Shaping an antibody Fv against a Pseudomonas SMI1/KNR4 family protein

This site on a Pseudomonas SMI1/KNR4 family protein poses a problem of mixed chemistry. Its helices and loops present aromatic and aliphatic side chains, which benefit from burial, beside charged and polar groups, which need partners when water is displaced. All structures and binding outcomes here come from prediction, and none from measurement.

Target sequence: MSRLEKLLSISGEPLALPDTLDARSRDLAGTRADELESLLLRRNGFYAFESALHVFATGATAPGSESSLQQWNAPELWRFEFPELEEAPVLFFAEDVFGVQFCLRQGQVHTFEPETGKFEYLADDLEGWAAEILADYKFLTGWPLANAWQALHGPLAQGQRLLPITGFAFGGAFAVENLRTGDAIEGMRYRGYIAQQMKGMAAGTVVKLTVS

Starting Fv: VH: EVQLQQSGPELVQPGASVKISCKTSGYTFTNYIMHWVKQSHGKSLEWIGGIFPLFDLISYKQSFKDKATLTVDKSSSTAYMELNSLTSEDSAVYYCATDYKGYWGQGTLVTVSA VL: DILLTQSPAILSVSPGERVSFSCRASQSVSYRLHWFQQRINGSPRLLIEYASTSASGIPSRFSGSGSGTDFTLTINSVESEDIADYYCQQTNEYPLTFGSGTKLEIK

In silico complex, binder last:
Amino acid sequence: MSRLEKLLSISGEPLALPDTLDARSRDLAGTRADELESLLLRRNGFYAFESALHVFATGATAPGSESSLQQWNAPELWRFEFPELEEAPVLFFAEDVFGVQFCLRQGQVHTFEPETGKFEYLADDLEGWAAEILADYKFLTGWPLANAWQALHGPLAQGQRLLPITGFAFGGAFAVENLRTGDAIEGMRYRGYIAQQMKGMAAGTVVKLTVS
Amino acid sequence: EVQLQQSGPELVQPGASVKISCKTSGYTFTNYIMHWVKQSHGKSLEWIGGIFPLFDLISYKQSFKDKATLTVDKSSSTAYMELNSLTSEDSAVYYCATDYKGYWGQGTLVTVSA
Amino acid sequence: DILLTQSPAILSVSPGERVSFSCRASQSVSYRLHWFQQRINGSPRLLIEYASTSASGIPSRFSGSGSGTDFTLTINSVESEDIADYYCQQTNEYPLTFGSGTKLEIK
């Protein structure tokens, strides 16, 4: 059994009927486009690890439902907030419970941390990605906090993520007390907003620290 | 429910100063920039400046940098704008507006008597 | 500073008509263009953020489109409560700037 097959065997139901990638998603995915399409034809989007891992579905979604793969990667949704994405062919196909993205980049799988705007290599292909997830799901999906939070507050809804009240990059604790449910799109936009405002306010204006 | 409650109208003499308050509730005050906007009678909206409480960053439009002073009190979730050396050209309605979902205060009328 | 030019200055329409408001930026503002409504004696109210995303509680007859330098706010079927001034605002760079506004009148 391949690692992708093993991951699917422990994952939730498909989020949509099997479907193919559109032309833009294929261009962004590059050499991994056929590989991703094959995965989504087997299971078109899913959650795993008690909602800690989310793989986006391709194709049309119902109004008011979570974003499709195409919508999630649309330039106007949240990507415009991140200068690192401006000319990079990158397809975001999955995310952990905090909204850290898994993406196809440079023919490989990388993570994208929205609090910092940084990419990190994870695996050479989707099989390798599934192997990494299965080997280290507690870290790579955030399952321990997802499990603890949901034990206290009930199931996390589709399209929602667990967002830090104080960002992890800004000293926020990895603890249930520092988490709230939030819309996945708003979570990405807010982290991009922070990056943009810190850059813009520091670069273009007089900065005055007020001690209170 | 999100609220931005501004202090009441001010009638003042030329050369005086005023300090307008903007008390907030219903969202995490520190996580979003608070902006201040001037609207003169029959004129468009003019951005004065903004203050980002989370990082203690402040930005002013150049024309207001010597006119306005922005501060916050994080413990009461209240933003302040002080306008100094008032003239008749400063007579306007002044708004606070948060970046959190674009909420605005009710406005504060400042009238500088001749 | 980025200049936002709104046109026309006044729109006069009958109830039920479709109207469009134009906002043009002097340089690209990407998707960081927002639309506000201000009724007489009222505060501005956010209608559309990031060019096309409706704010919470905004009627579906309001929609926005555009990117870069050319933006449009549309009301599919104007209602009497839509009598107001409409402003665009850019947040791409400081200082933040507003358009001069378009007044909507109902015949």
């Amino acid at each position: 059994m391949s690692r992708l097959e093993k991951l699917l065997s422990i994952s939730g139901e498909p989020l949509a009927l099997p479907d193919t990638l559109d032309a833009r998603s294929r261009d962004l995915a590059g050499t991994r486009a056929d590989e991703l399409e094959s995965l989504l034809l087997r299971r078109n989007g899913f959650y795993a690890f008690e909602s800690a891992l989310h793989v986006f579905a391709t194709g049309a979604t119902a109004p008011g439902s979570e974003s499709s793969l195409q919508q999630w990667n649309a330039p106007e949704l949240w990507r415009f907030e991140f200068p690192e994405l401006e000319e990079a062919p990158v397809l975001f196909f999955a995310e952990d419970v905090f909204g850290v993205q898994f993406c196809l980049r440079q023919g490989q799988v990388h993570t994208f941390e929205p609090e910092t705007g940084k990419f990190e290599y994870l695996a050479d292909d989707l099989e390798g990605w599934a192997a990494e997830i299965l080997a280290d799901y507690k870290f790579l999906t955030g399952w321990p906090l997802a499990n603890a939070w949901q034990a206290l507050h009930g199931p996390l809804a589709q399209g929602q993520r667990l967002l830090p009240i104080t960002g992890f990059a800004f000293g926020g604790a990895f603890a249930v007390e520092n988490l709230r449910t939030g819309d996945a799109i708003e979570g990405m936009r807010y982290r991009g907003y922070i990056a943009q405002q810190m850059k813009g306010m520091a670069a273009g204006t007089v900065v005055k620290l007020t001690v209170s | 429910e999100v609220q931005l409650q501004q202090s009441g109208p001010e009638l003042v003499q030329p050369g005086a100063s005023v300090k307008i308050s903007c008390k907030t509730s219903g969202y995490t005050f520190t996580n979003y920039i608070m902006h201040w906007v001037k609207q003169s009678h029959g004129k468009s909206l003019e951005w004065i400046g903004g203050i980002f409480p989370l990082f203690d960053l402040i930005s002013y439009k150049q024309s207001f940098k010597d006119k306005a002073t922005l501060t916050v009190d994080k413990s009461s979730s209240t933003a302040y704008m002080e306008l100094n050396s008032l003239t008749s050209e400063d007579s306007a309605v002044y708004y606070c507006a948060t970046d959190y979902k674009g909420y605005w205060g009710q406005g504060t009328l400042v009238t500088v008597s001749a | 500073d980025i200049l936002l030019t709104q046109s026309p200055a006044i729109l006069s329409v009958s109830p039920g008509e479709r109207v469009s408001f134009s906002c043009r930026a002097s340089q690209s503002v990407s998707y960081r263009l927002h639309w506000f409504q201000q009724r007489i004696n009222g505060s501005p109210r956010l209608l559309i953020e990031y060019a096309s995303t409706s704010a919470s509680g905004i009627p579906s007859r309001f929609s926005g489109s555009g990117s870069g330098t050319d933006f449009t706010l549309t009301i599919n079927s104007v209602e009497s409560e839509d009598i107001a001034d409409y402003y665009c605002q850019q947040t791409n760079e400081y200082p933040l700037t507003f358009g001069s506004g378009t007044k909507l009148e109902i015949k």

Numbering is sequential along each chain and follows no antibody scheme. Binder residues are marked VH or VL, and unmarked residues belong to the target.

Initially, VH Ile33, Phe52, Phe55 and Leu57 cover a largely hydrophobic surface that includes Tyr193, Ile194, Met198 and Met201, while VL meets Phe80, Glu81 and Arg189. Each step mutates the best design so far, called the reference, and is compared with it.

1. VH p.Asp56Val (CDR-H2) and p.Asp99Glu (CDR-H3) together make predicted binding much weaker. In the reference, VH Asp56 rests against Leu209 and VH Asp99 hydrogen-bonds to Tyr193. A longer glutamate may misplace that bond, but the mutant cannot be positioned with confidence, so the cause is uncertain. Both aspartates stay.

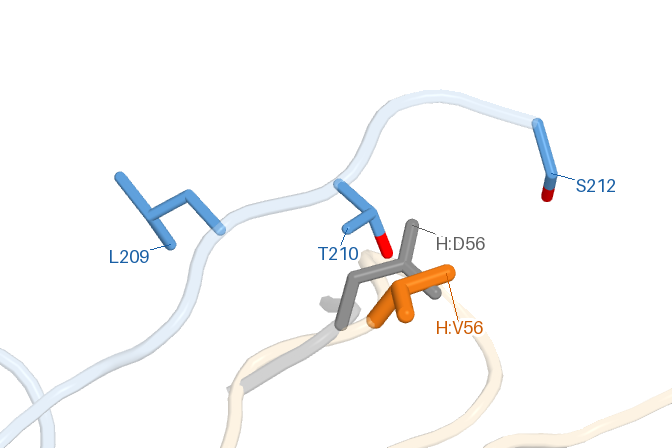
VH p.Asp56Val near Leu209, Thr210 and Ser212, with the old side chain gray, the new one orange and target residues blue. These views use one predicted model apiece and draw its polar contacts as dashes; the text goes by what most predictions agree on, which may be fewer bonds.

2. With VH p.Phe52Leu and p.Leu54Met (CDR-H2) and VL p.Tyr50Ile (CDR-L2), predicted affinity is essentially unchanged. VH Leu52 keeps Ile194 but gives up Tyr193, Gln197 and Met201, and VH residue 54 still only grazes Tyr190. Lacking a hydroxyl, VL Ile50 loses the bond to Glu81, though VL Ser30 gains one to Glu86. The contacts do not explain why the losses cost so little. The reference stands.

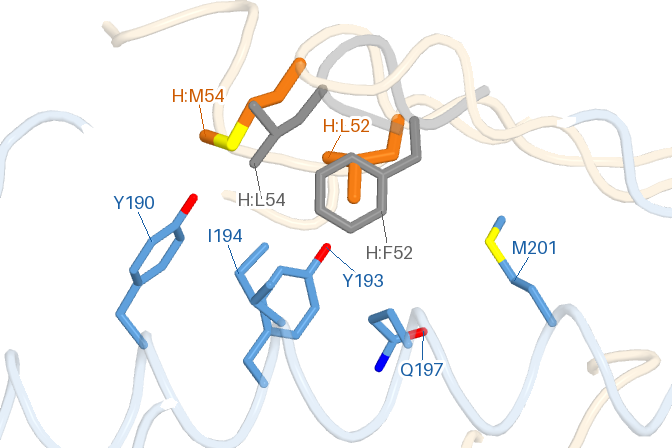
VH p.Phe52Leu and p.Leu54Met with Tyr190, Tyr193, Ile194, Gln197 and Met201.

3. Combining VH p.Gly50Val and p.Ile58Val (CDR-H2) with VL p.Ser30Lys (CDR-L1) decreases predicted affinity sharply. The original residues make only glancing contact, the VH pair around Met201 and the serine at Phe80. A branched valine may not fit where glycine sat, but no reliable pose is available to test this. The set is discarded.

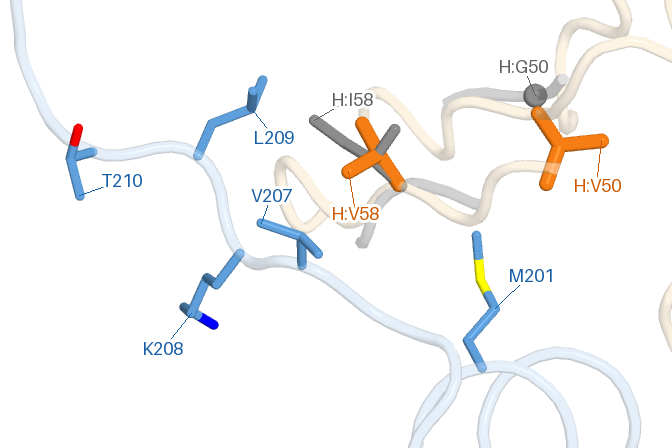
VH p.Ile58Val and p.Gly50Val near Met201 and Val207 through Thr210.

4. After VH p.Leu57Phe (CDR-H2) and VL p.Ser30Ala, predicted binding is weaker. The phenylalanine keeps Met198 and Met201 but loses Val207, and nearby VH Ser59 leaves Met201. VL Ala30 makes no stable contact. A rigid ring may fit these methionines less well than leucine, and a new salt bridge from VH Lys101 to Glu186 apparently does not compensate. Neither mutation is kept.

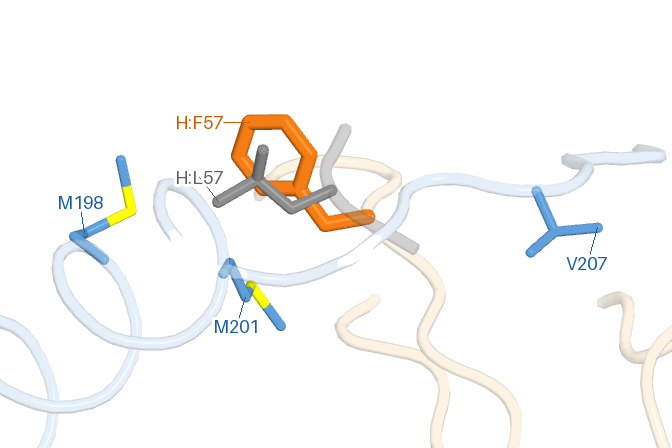
VH p.Leu57Phe beside Met198, Met201 and Val207.

5. VL p.Ser30Tyr and p.Thr53Trp (CDR-L2) leave predicted affinity about level. The tryptophan trades a hydrogen bond to Arg189 for packing against Pro75, Glu76 and Phe80, while the tyrosine finds no lasting partner. VL Tyr31 and Arg32 lose packing on those same residues, so the indole seems to replace contact more than add it. The starting design remains the reference.

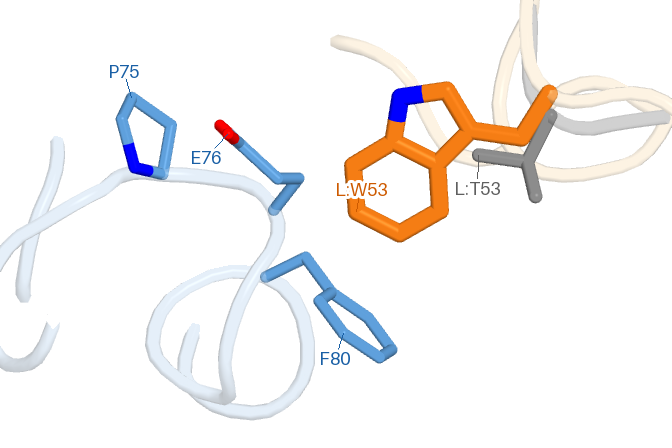
VL p.Thr53Trp with Pro75, Glu76 and Phe80, the old binder overlaid on the new pose.

6. With VH p.Asn31Met (CDR-H1) and VL p.Tyr94Leu (CDR-L3), predicted affinity increases. Methionine retains the backbone hydrogen bond to Tyr190 and reaches Thr166 and Phe170, plausibly because a flexible nonpolar chain suits that aromatic loop. VL Leu94 loses the bond to Gln197 but still covers Gly200 and Met201. Elsewhere, VH Thr28 gains Ile165 and VH Ile33 shifts from Tyr193 to Ile194. The pair shares the credit and enters the reference.

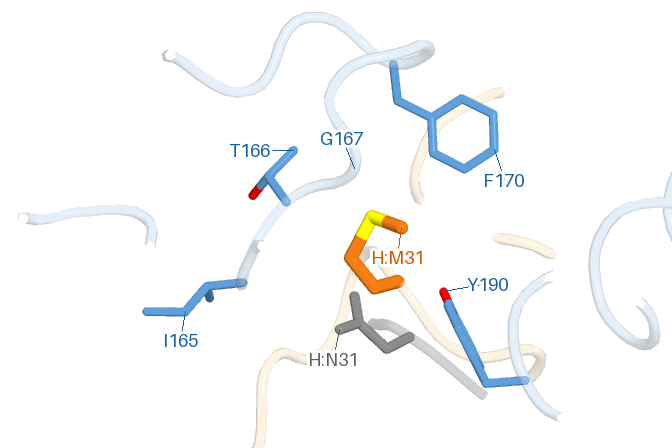
VH p.Asn31Met beside Ile165, Thr166, Gly167, Phe170 and Tyr190.

7. VH p.Thr28Asn (CDR-H1), p.Met31Asn and p.Phe55Lys (CDR-H2) produce a large decrease in predicted affinity. VH Asn28 hardly reaches Ile165. VH Asn31 bonds to the Ile165 backbone but gives up packing against Thr166, Phe170 and Tyr190, whereas VH Lys55 preserves the contacts with Phe170 and Met198. Lost packing in CDR-H1 is the likelier cause, and the reference holds.

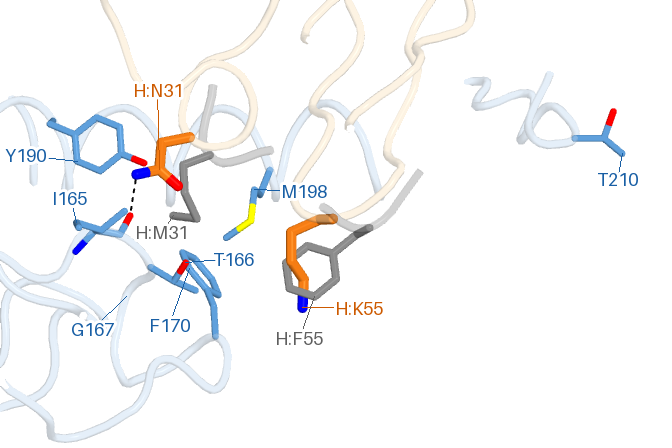
VH p.Met31Asn and p.Phe55Lys with Ile165, Thr166, Phe170, Tyr190 and Met198.

8. For VH p.Tyr32Phe (CDR-H1), p.Gly50Ala and p.Leu57Ala, predicted binding is weaker. VH Phe32 still lies against Tyr190, and VH Ala50 merely brushes Met201, as glycine did. The clearest change is that VH Ala57 keeps Met198 but loses Met201, suggesting that a methyl group is too short to span both. These mutations are dropped.

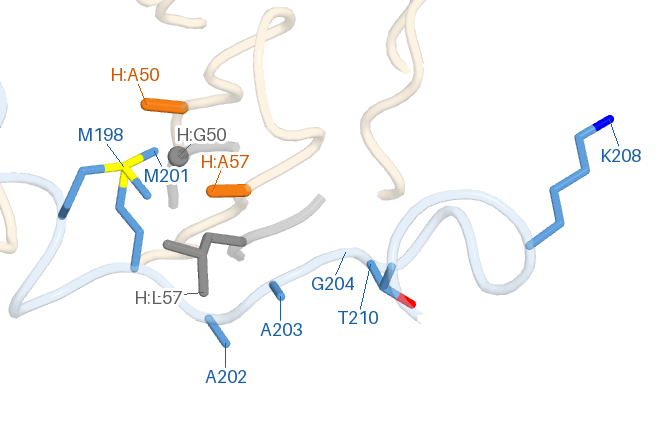
VH p.Leu57Ala and p.Gly50Ala near Met198 and Met201 through Gly204.

9. Pairing VH p.Phe55Lys with p.Ile58His makes predicted binding stronger. Where isoleucine only skimmed the target, VH His58 forms a backbone-to-backbone hydrogen bond with Ala202. Any benefit of its side chain is therefore probably indirect, through loop position. VH Lys55 loses Met198 but stays against Phe170, a ring that can suit both its methylenes and its charge. VH Phe52 gains Phe170, VH Leu57 gains Ala203, and VH Lys101 pairs with Glu186. Both mutations are carried forward.

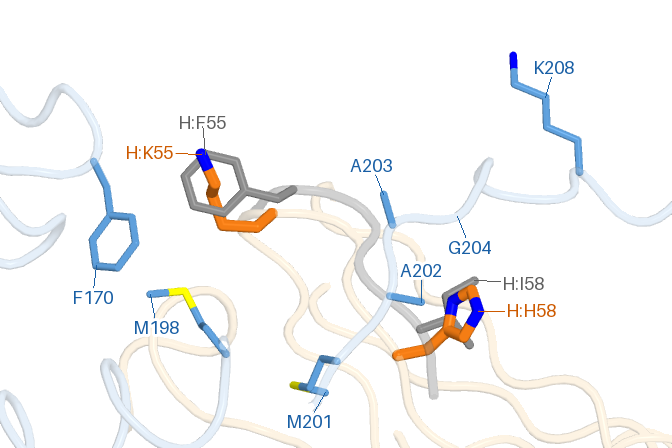
VH p.Ile58His and p.Phe55Lys with Phe170, Met198, Met201, Ala202 and Ala203.

10. Under VH p.Met31Asn and p.His58Ile, predicted affinity decreases steeply. Asparagine again exchanges packing on Thr166 and Phe170 for a bond to the Ile165 backbone. VH Ile58 bonds through its backbone to Thr205 instead of Ala202, and the contacts gained elsewhere in step 9 disappear. Either reversion could be responsible, and neither is adopted.

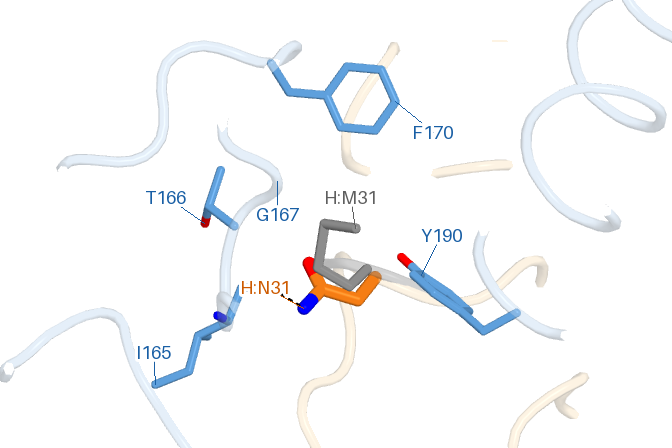
VH p.Met31Asn beside Ile165, Thr166, Gly167, Phe170 and Tyr190.

11. VH p.Thr30Gln (CDR-H1) and p.Leu54Ala leave predicted binding far weaker. The glutamine adds a hydrogen bond to Thr166, while the alanine loses leucine's contact with Phe170. The backbone bond to Tyr190 passes from VH Met31 to VH Ile33, and the Glu186 salt bridge breaks. The new bond may come at the price of displacing CDR-H1. The reference is retained.

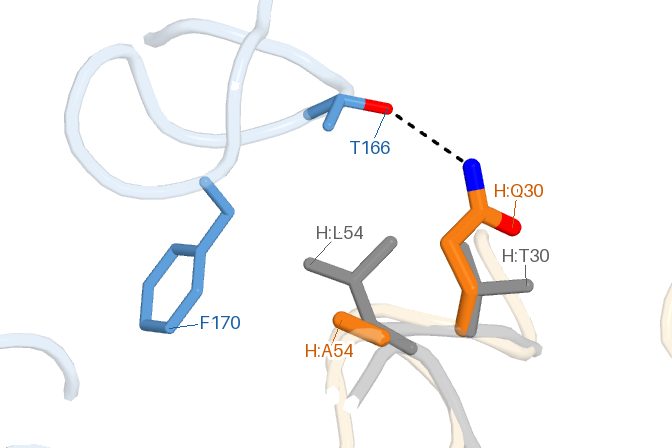
VH p.Leu54Ala and p.Thr30Gln near Thr166 and Phe170.

12. With VH p.Met31Asp, VH p.His58Ile and VL p.Asn92His (CDR-L3), predicted affinity decreases greatly. The aspartate forms a salt bridge with Arg180 but abandons Thr166 and Phe170. VH Ile58 touches Lys208 and lacks the Ala202 bond, while VL residue 92 has no stable contact in either form. An ion pair, costly to desolvate, seems unable to repay these losses. Nothing is carried forward.

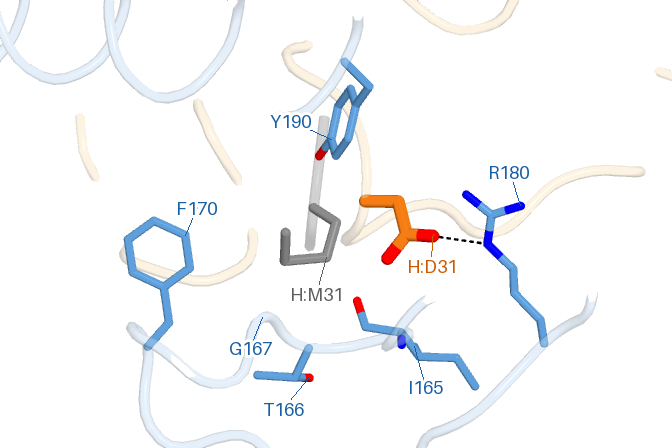
VH p.Met31Asp with Ile165, Thr166, Phe170, Arg180 and Tyr190.

13. VH p.Thr28Ser and p.Leu54Ala, together with VL p.Val29Ile (CDR-L1), increase predicted affinity. Serine replaces packing on Ile165 with a hydrogen bond to its backbone, perhaps because the unbranched side chain orients more freely. VH Ala54 only grazes Phe170, and VL Ile29, like valine, has no steady partner, though VL Tyr50 gains packing on Glu81. Alanine at VH 54 is thus tolerated here, which casts suspicion on the glutamine in step 11. All three join the reference.

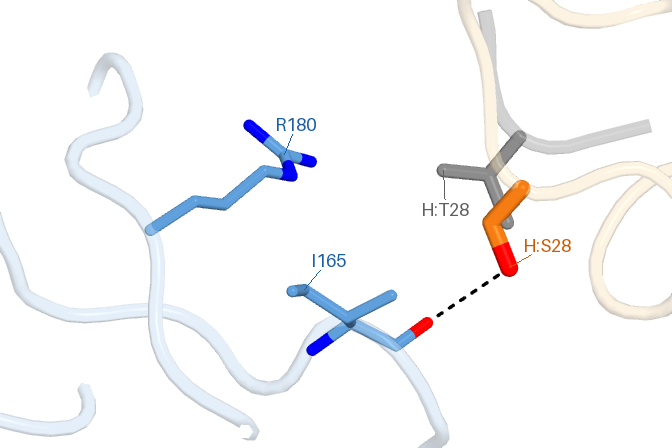
VH p.Thr28Ser near Ile165 and Arg180.

14. Following VH p.Gly50Leu and p.His58Lys, predicted binding is much weaker. The leucine presses on Met201, the lysine meets Thr210 without the Ala202 bond, and the pose moves. VH Ser28 loses its bond to Ile165, and VH Met31 slides from Thr166 and Phe170 to Pro164 and Arg180. Added bulk at VH 50 may push the Fv out of register, although the lysine could also contribute. The pair is set aside.

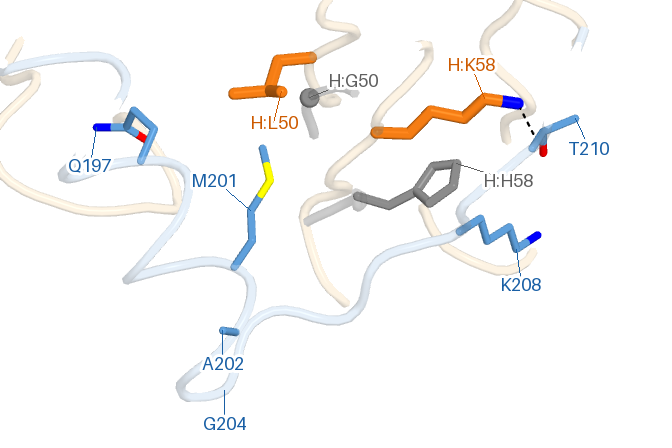
VH p.Gly50Leu and p.His58Lys with Gln197, Met201, Ala202, Lys208 and Thr210.

The best design overall comes from step 13. It carries VH p.Thr28Ser, p.Asn31Met, p.Leu54Ala, p.Phe55Lys and p.Ile58His, plus VL p.Val29Ile and p.Tyr94Leu. Its predicted binding is far stronger than that of the starting Fv, and its interface is modelled with confidence.

Final Fv: VH: EVQLQQSGPELVQPGASVKISCKTSGYSFTMYIMHWVKQSHGKSLEWIGGIFPAKDLHSYKQSFKDKATLTVDKSSSTAYMELNSLTSEDSAVYYCATDYKGYWGQGTLVTVSA VL: DILLTQSPAILSVSPGERVSFSCRASQSISYRLHWFQQRINGSPRLLIEYASTSASGIPSRFSGSGSGTDFTLTINSVESEDIADYYCQQTNELPLTFGSGTKLEIK

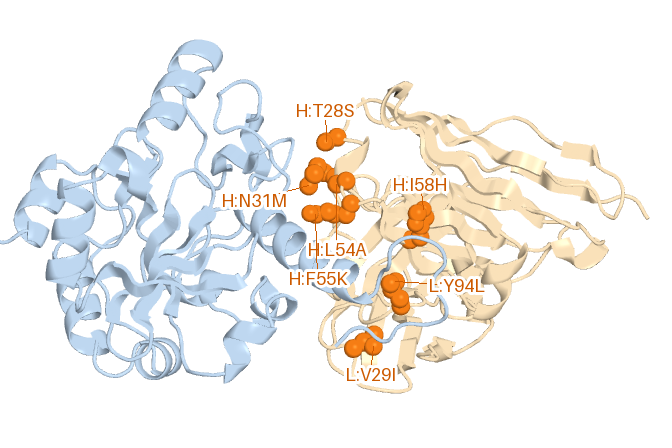
The whole final complex, with the target pale blue, the binder pale orange and side chains that differ from the start as orange spheres.

Because mutations always come in groups, the preference at any one position is an inference. The predictions favor nonpolar coverage of Phe170, Ile194, Met198 and Met201, using flexible methionine at VH 31, isoleucine at VH 33, phenylalanine at VH 52 and medium-sized leucine at VH 57. Leucine at VH 52 is tolerated in one combination. Around this core they favor hydrogen bonds to the target backbone: a small hydroxyl at VH 28 for Ile165, and histidine at VH 58, whose main chain meets Ala202.

The favored design also keeps VH Asp99 on Tyr193, VH Lys101 by Glu186, and VL Arg32 and Tyr50 around Phe80 and Glu81, although aromatic swaps in VL bring no net predicted gain. The predictions argue against enlarging VH Gly50, replacing VH Leu57 with a ring or a methyl group, giving up VH His58, or trading the packing of VH Met31 for a short polar or acidic side chain.